Edits to a minibinder against a Citrobacter FAD/NAD(P)-binding protein

Target: MKKMTVAILGMGPRGLSILERICALHTEYAINEHMQIIIIDKNAMGVGAHSLSQPDHLLVNTVACQITLFGDVTVKNAGPFRPGPCFHQWANNQGYRKVGDRYIKSETGLAIDANDYLPRRLLGEYLNWAYERILKNLPASLTVTQINQQATNLFIQQDKRSAIVLEDNQRIVADFVYLTTGHGDNMKTLEDHYVEKFGNDSNLLIVFYVQIMPDDFVMQLHRF

Starting minibinder: MKYYLIIIIDDDGVYILINGKFKAFDDDELEEFIEEVKEEADDDDDEDLKFLLVLLSVILVSFR

This is the structural model for those sequences.
Amino acid sequence: MKKMTVAILGMGPRGLSILERICALHTEYAINEHMQIIIIDKNAMGVGAHSLSQPDHLLVNTVACQITLFGDVTVKNAGPFRPGPCFHQWANNQGYRKVGDRYIKSETGLAIDANDYLPRRLLGEYLNWAYERILKNLPASLTVTQINQQATNLFIQQDKRSAIVLEDNQRIVADFVYLTTGHGDNMKTLEDHYVEKFGNDSNLLIVFYVQIMPDDFVMQLHRF
Amino acid sequence: MKYYLIIIIDDDGVYILINGKFKAFDDDELEEFIEEVKEEADDDDDEDLKFLLVLLSVILVSFR
Repeated sequence: MKKMTVAILGMGPRGLSILERICALHTEYAINEHMQIIIIDKNAMGVGAHSLSQPDHLLVNTVACQITLFGDVTVKNAGPFRPGPCFHQWANNQGYRKVGDRYIKSETGLAIDANDYLPRRLLGEYLNWAYERILKNLPASLTVTQINQQATNLFIQQDKRSAIVLEDNQRIVADFVYLTTGHGDNMKTLEDHYVEKFGNDSNLLIVFYVQIMPDDFVMQLHRF
Repeated sequence: MKYYLIIIIDDDGVYILINGKFKAFDDDELEEFIEEVKEEADDDDDEDLKFLLVLLSVILVSFR
């Protein structure tokens, strides 16, 4: 059976959003042949910088009702709709309540207000919960393999597939790669490394970034 | 035709390499390309094009 391999490097909030949208679009286009997704991240899935072990007094800087992995039906051009709770709804549904200054599971505390600022640790729980829900509801021809290592290198092979090097020097070969590890990661030299590996046979240029707001992305790749 | 992608998502933007080469798209050009891939995938019942369609469409729907 023919198989397509997709690697997602980094499973923080960005990688999680990509995984969720792949699942939704895979279903919408009724894909029958197997898609394998390989997730490569050393940290807890979905959590990113919102460690499950950090103190509860460290709060998110955005109100709970405005944080969601799942869109709503009124967002234009967001792709197929899949329902799911926002952070505020999720917290209440899990039984979290406001008791004094704390947000804990309680049968007697106050319901969490939509405009409350919740602990960063709870956001990590929400994102990890969303990851597990996505895995339980994968499309029939889509499988996910989780590798709890950091990728240390990425290069393009002669056959144009990507080779990903893990901490133990294993190589993973993928047809498609989403690199979501952000600006400060060891992957900063990817463009230089790629140019070096493909020198004479490549039209690769270093891509100049255009600073954009999170909701106004402009995708720019320079052509030769 | 077989397509291989690397998609780099950073705080500053999204970058696409197709078959080892950078491709420049504005939003309208990317939408047009995706529509062409969709039509060809439907006409030919080509599963490889359907994979490409999904993976490129993720960019368009995620970064609005």

The site has two main parts. The binder's first strand pairs with the target's Asp175 to Leu179 stretch, while its second helix lies along a largely hydrophobic surface that includes the target's Ile18, Ile22, Leu25 and Tyr29. Salt bridges link binder Asp11 to target Arg14 and binder Asp48 to target Lys2.

All structures and binding effects here are computed, and none has been tested experimentally. Each variant is compared with the parent, the best design so far.

1. Following I16V+K23F, the modeled complex is about as stable as the starting one. Both positions lie in the binder's sheet, and neither holds a lasting contact with the target, before or after. The binder moves, and its Val58 trades target Leu25 for Tyr178.

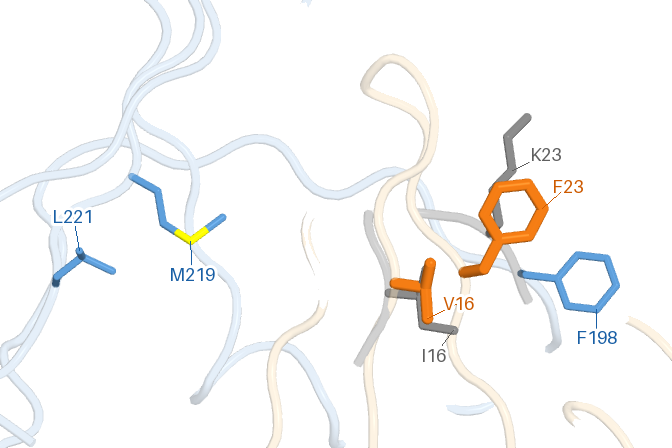
Close-up of I16V+K23F with target Phe198, Met219 and Leu221, showing old side chains in gray, new ones in orange and target residues in blue. These views use one predicted model apiece and draw its polar contacts as dashes; the description keeps to bonds found in a majority of the models.

2. The I8L variant is predicted to bind as well as the parent. In the pairing strand, leucine keeps isoleucine's contact with target Leu179 and also reaches Met187 and Gln211. Touching more residues brings no evident benefit.

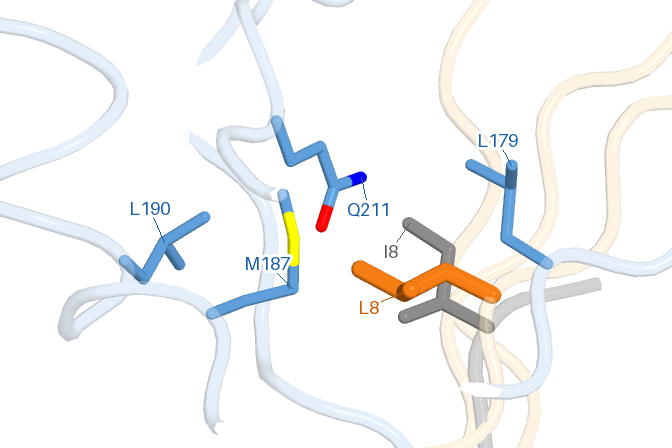
I8L with target Leu179, Met187, Leu190 and Gln211.

3. I8L+L30F makes no real difference to predicted binding. Binder Leu8 again meets target Leu179 and Met187, while position 30, in the first helix, stays off the interface. The second helix gains contacts with target Phe176 and Tyr178 but sheds others around Tyr29, Ile31 and Glu33.

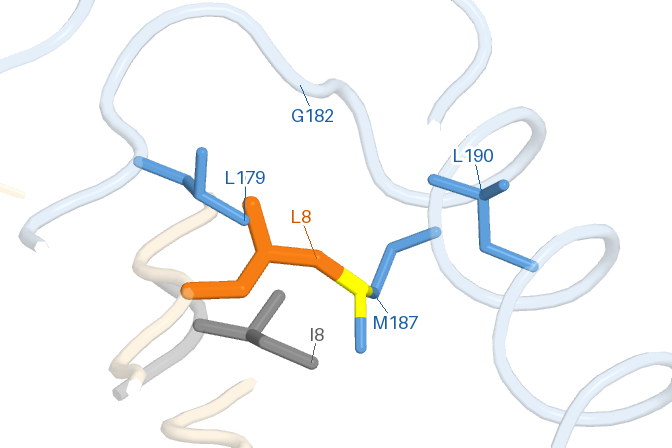
I8L with target Leu179, Gly182, Met187 and Leu190.

4. The L53Y+F63Y variant looks neither better nor worse than the parent in the model. Tyrosine at 53, in the second helix, rests against target Tyr29 as leucine did, so an aromatic ring seems acceptable there. Neither ring at 63, in the binder's tail, settles on the target.

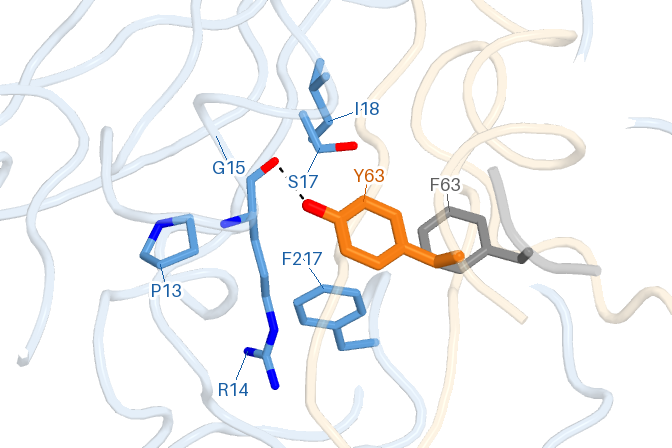
F63Y with target Arg14, Ser17, Ile18 and Phe217.

5. The computed outcome of K21E is no real change in binding. This position in the binder's third strand has no persistent target partner with either charge, which probably explains why the reversal is tolerated.

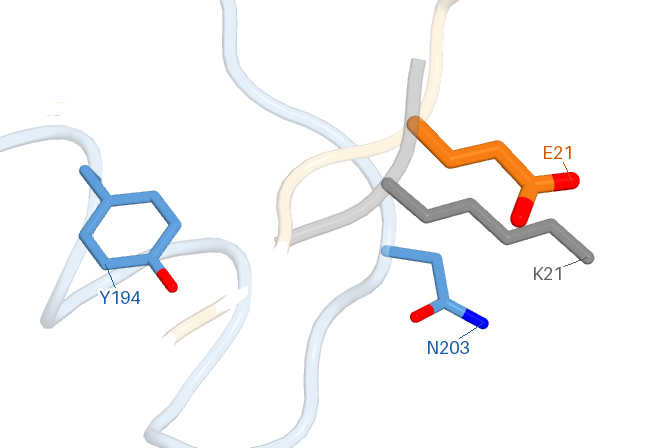
K21E with target Tyr194 and Asn203.

6. Once E47D is made, the predicted interaction is preserved. In the second helix, aspartate still touches target Glu33, now with the two negative charges close together. Any repulsion appears to cost little.

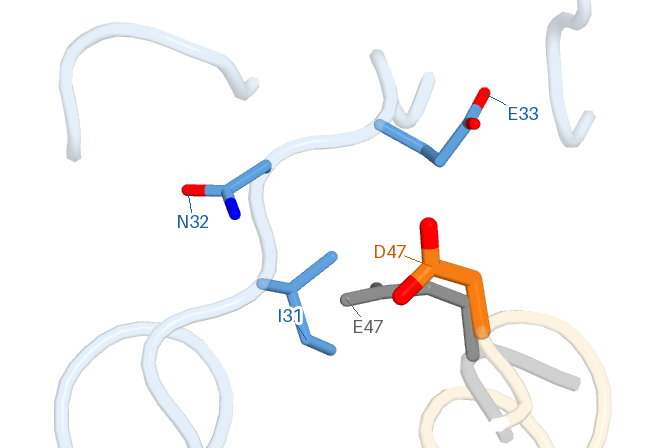
E47D with target Ile31, Asn32 and Glu33.

7. Following L17F, the modeled complex is more stable. Leucine, in the binder's second strand, only grazes target Ile156, whereas phenylalanine lies against target Tyr194. The larger, flat side chain plausibly bridges a gap and buries nonpolar surface. This variant becomes the parent.

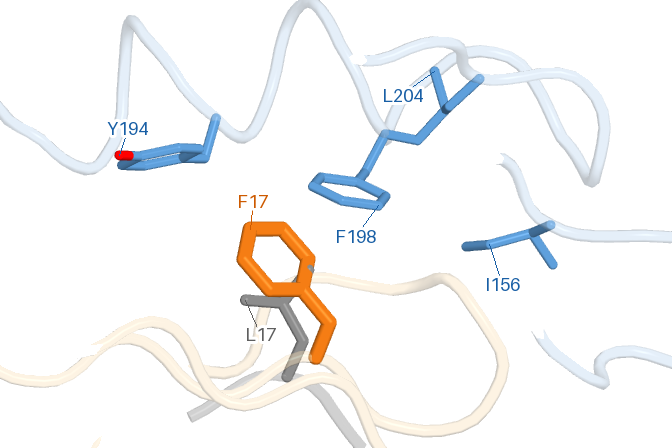
L17F with target Ile156, Tyr194, Phe198 and Leu204.

8. The F17A variant is predicted to bind worse than the parent. A methyl group cannot keep the contact with target Tyr194, and a new backbone hydrogen bond from binder Ile9 to target Arg14 does not compensate. This supports the idea that the ring's reach matters, and Phe17 stays.

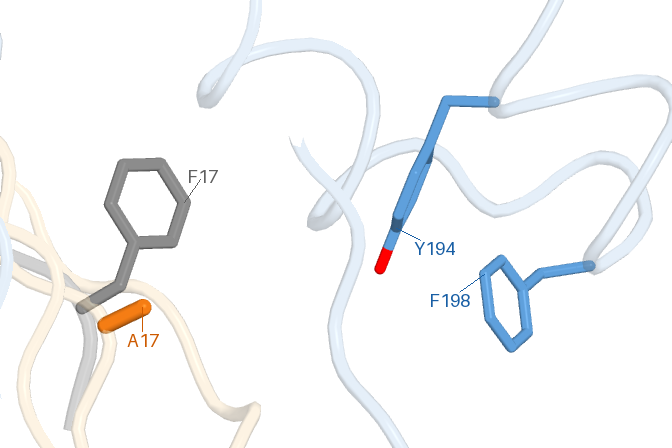
F17A with target Tyr194 and Phe198.

9. D12S+N19Q makes predicted binding much worse. Both are binder loop residues: 12 has no firm target contact either way, and 19 loses only a glancing touch on target Lys160. That hardly explains the loss. The binder does shift, however, breaking the backbone bond between its Leu5 and target Asp175, so the damage may be indirect.

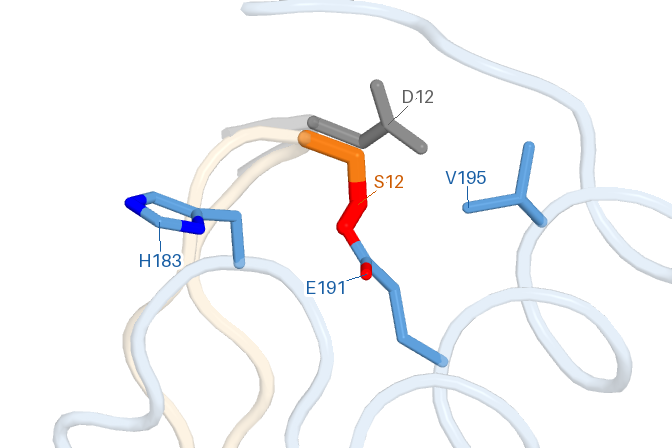
D12S with target His183, Glu191 and Val195.

10. The D10E+Y15F variant looks like a worse binder in the model. At the end of the pairing strand, the longer glutamate keeps target Gly182 but loses His183. On the second strand, phenylalanine gives up tyrosine's contact with target Tyr194 and merely brushes Leu221. Either conservative edit could be responsible.

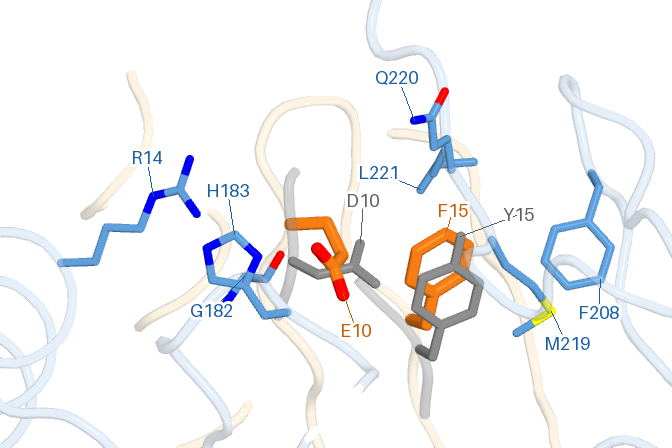
D10E+Y15F with target Arg14, Gly182, His183 and Leu221.

11. The computed outcome of I59F is a large loss of binding. Both side chains reach target Tyr178 from the second helix, but with phenylalanine the binder is displaced and its Val61 leaves target Arg21. The ring may be too bulky for this spot.

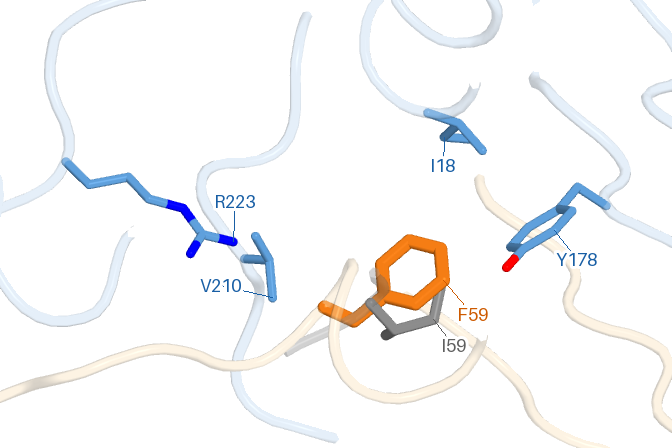
I59F with target Ile18, Tyr178 and Val210.

12. Once I7P+L53M is made, the predicted interaction is severely undermined. Methionine at 53 still meets target Tyr29. Proline at 7 touches target Phe176 and Val177 but loses isoleucine's backbone bonds to Val177 and Leu179, and binder Leu5 comes unpaired too. Proline has no amide hydrogen and suits a strand poorly, making it the likely cause, though it is not tested alone.

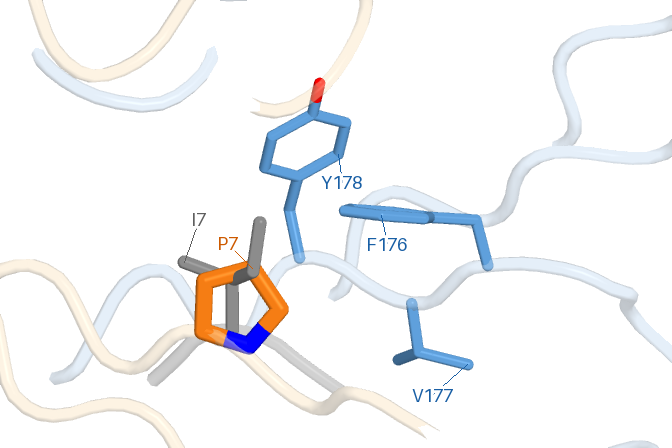
I7P with target Phe176, Val177 and Tyr178.

13. Following Y4P+D10N, the modeled complex is far less stable. Just before the pairing strand, proline keeps target Lys160 and Arg161 but loses Asp175. At the other end, asparagine leaves target Gly182 and His183 for Met187, and removes a negative charge near target Arg14. With both ends altered, the blame cannot be divided.

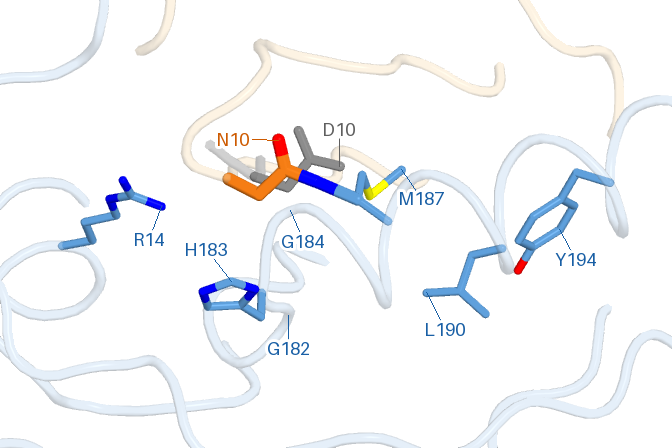
D10N with target Arg14, Gly182, His183 and Met187.

14. The I7A+V54M variant is predicted to bind better than the parent. Alanine gives up side-chain contact with target Tyr178 but, unlike proline, keeps the backbone bonds to Val177 and Leu179. In the second helix, methionine retains target Leu25 and Tyr29 and trades Ile22 and Ile31 for His26. As the binder resettles, its Val58 reaches target Tyr178 and its Glu31 hydrogen-bonds to target Asn77. A smaller strand residue and a longer, flexible helix residue may improve the fit, but their effects are not separated. Both pass into the new parent.

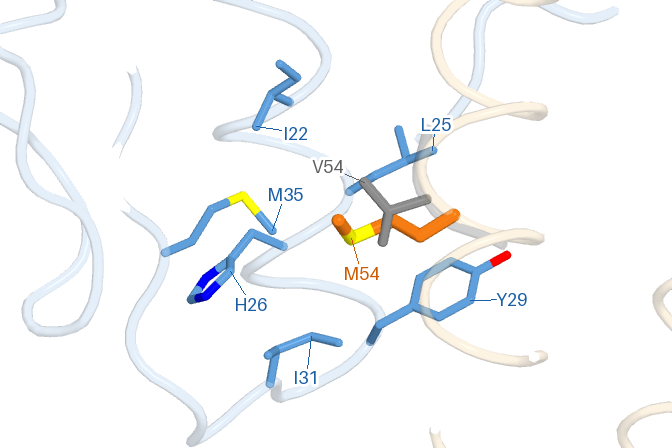
V54M with target Ile22, Leu25, His26, Tyr29 and Ile31.

15. On this parent, I8L makes no difference to predicted binding. Leucine keeps target Leu179 and exchanges Tyr194 for Met187, apparently an even trade between nonpolar contacts.

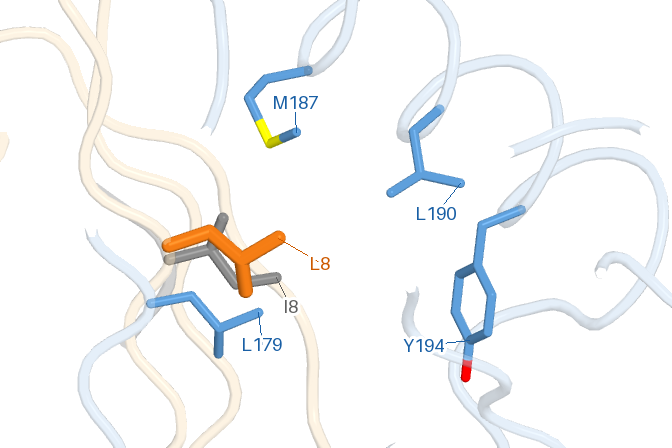
I8L with target Leu179, Met187, Leu190 and Tyr194.

16. The L55M variant looks level with the parent in the model. Methionine keeps this helix position against target Phe176 and Tyr178, retains the backbone hydrogen bond to Tyr178 and adds Val6. Possibly offsetting that, binder Met1 and Glu31 lose their target contacts.

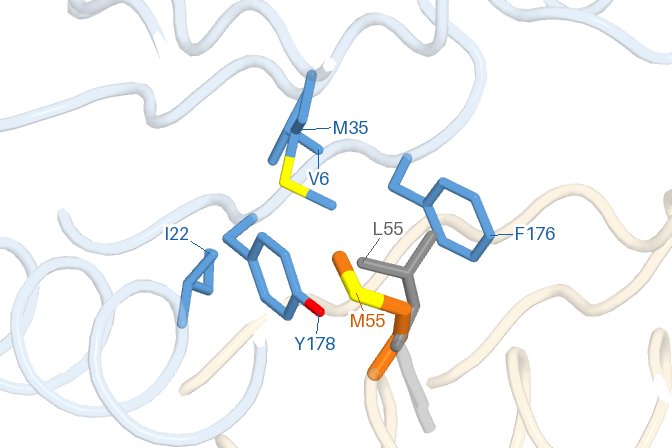
L55M with target Val6, Phe176 and Tyr178.

17. The computed outcome of F51Y is essentially unchanged binding. The ring, in the second helix, stays against target Met4 and Ile31 and swaps Met35 for Glu33. The added hydroxyl seems to be accommodated without benefit.

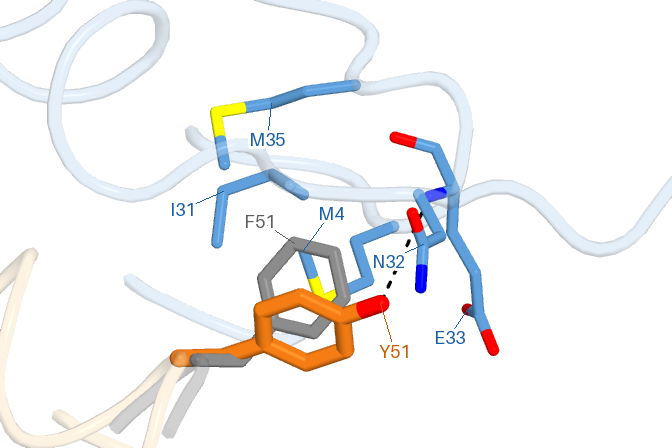
F51Y with target Met4, Ile31, Glu33 and Met35.

18. Once L60T is made, the predicted interaction is much as in the parent. Neither side chain at this second-helix position engages the target. The bond from binder Glu31 to target Asn77 disappears without apparent cost, suggesting it is dispensable.

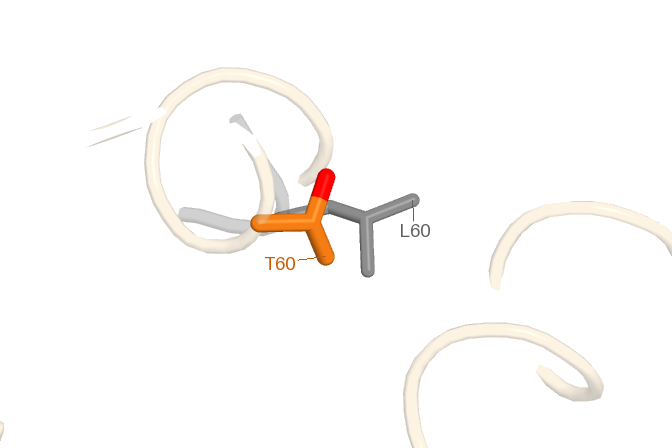
L60T, with no target residue close enough to draw.

The best design is variant 14, which carries I7A+L17F+V54M. It is predicted to bind far better than the starting design, with a confidently modeled interface.

Final minibinder: MKYYLIAIIDDDGVYIFINGKFKAFDDDELEEFIEEVKEEADDDDDEDLKFLLMLLSVILVSFR

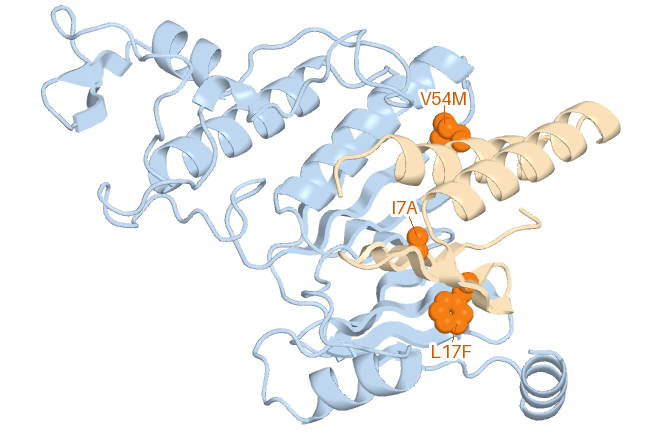
The final complex, with the target in pale blue, the binder in pale orange and the side chains changed from the start as orange spheres.

The predictions favor, first, a binder strand that stays paired with the target's Asp175, Val177 and Leu179 through the backbone of binder residues 5, 7 and 9. Alanine is enough at 7, and either isoleucine or leucine serves at 8. Beside that strand they favor phenylalanine at binder position 17 over leucine or alanine. Its contact with target Tyr194 is the likely reason, although in the final model binder Ile8 holds that contact instead.

The binder's second helix should present a hydrophobic face: an aromatic ring at 51 against target Met4 and Ile31, methionine at 54 (favored together with Ala7) against Leu25, His26 and Tyr29, and leucine or methionine at 55 against Phe176 and Tyr178. Binder Val58 and Ile59 complete this face, and the salt bridges from binder Asp11 and Asp48 remain in the final model.

The models argue against phenylalanine at binder position 59 and proline in or just before the pairing strand. Binder Asp10, Asp12, Tyr15 and Asn19 are also best left alone, though the evidence comes only from paired edits. The edits tried at binder positions 16, 21, 23, 30 and 60, which stay clear of the target, bring no predicted gain.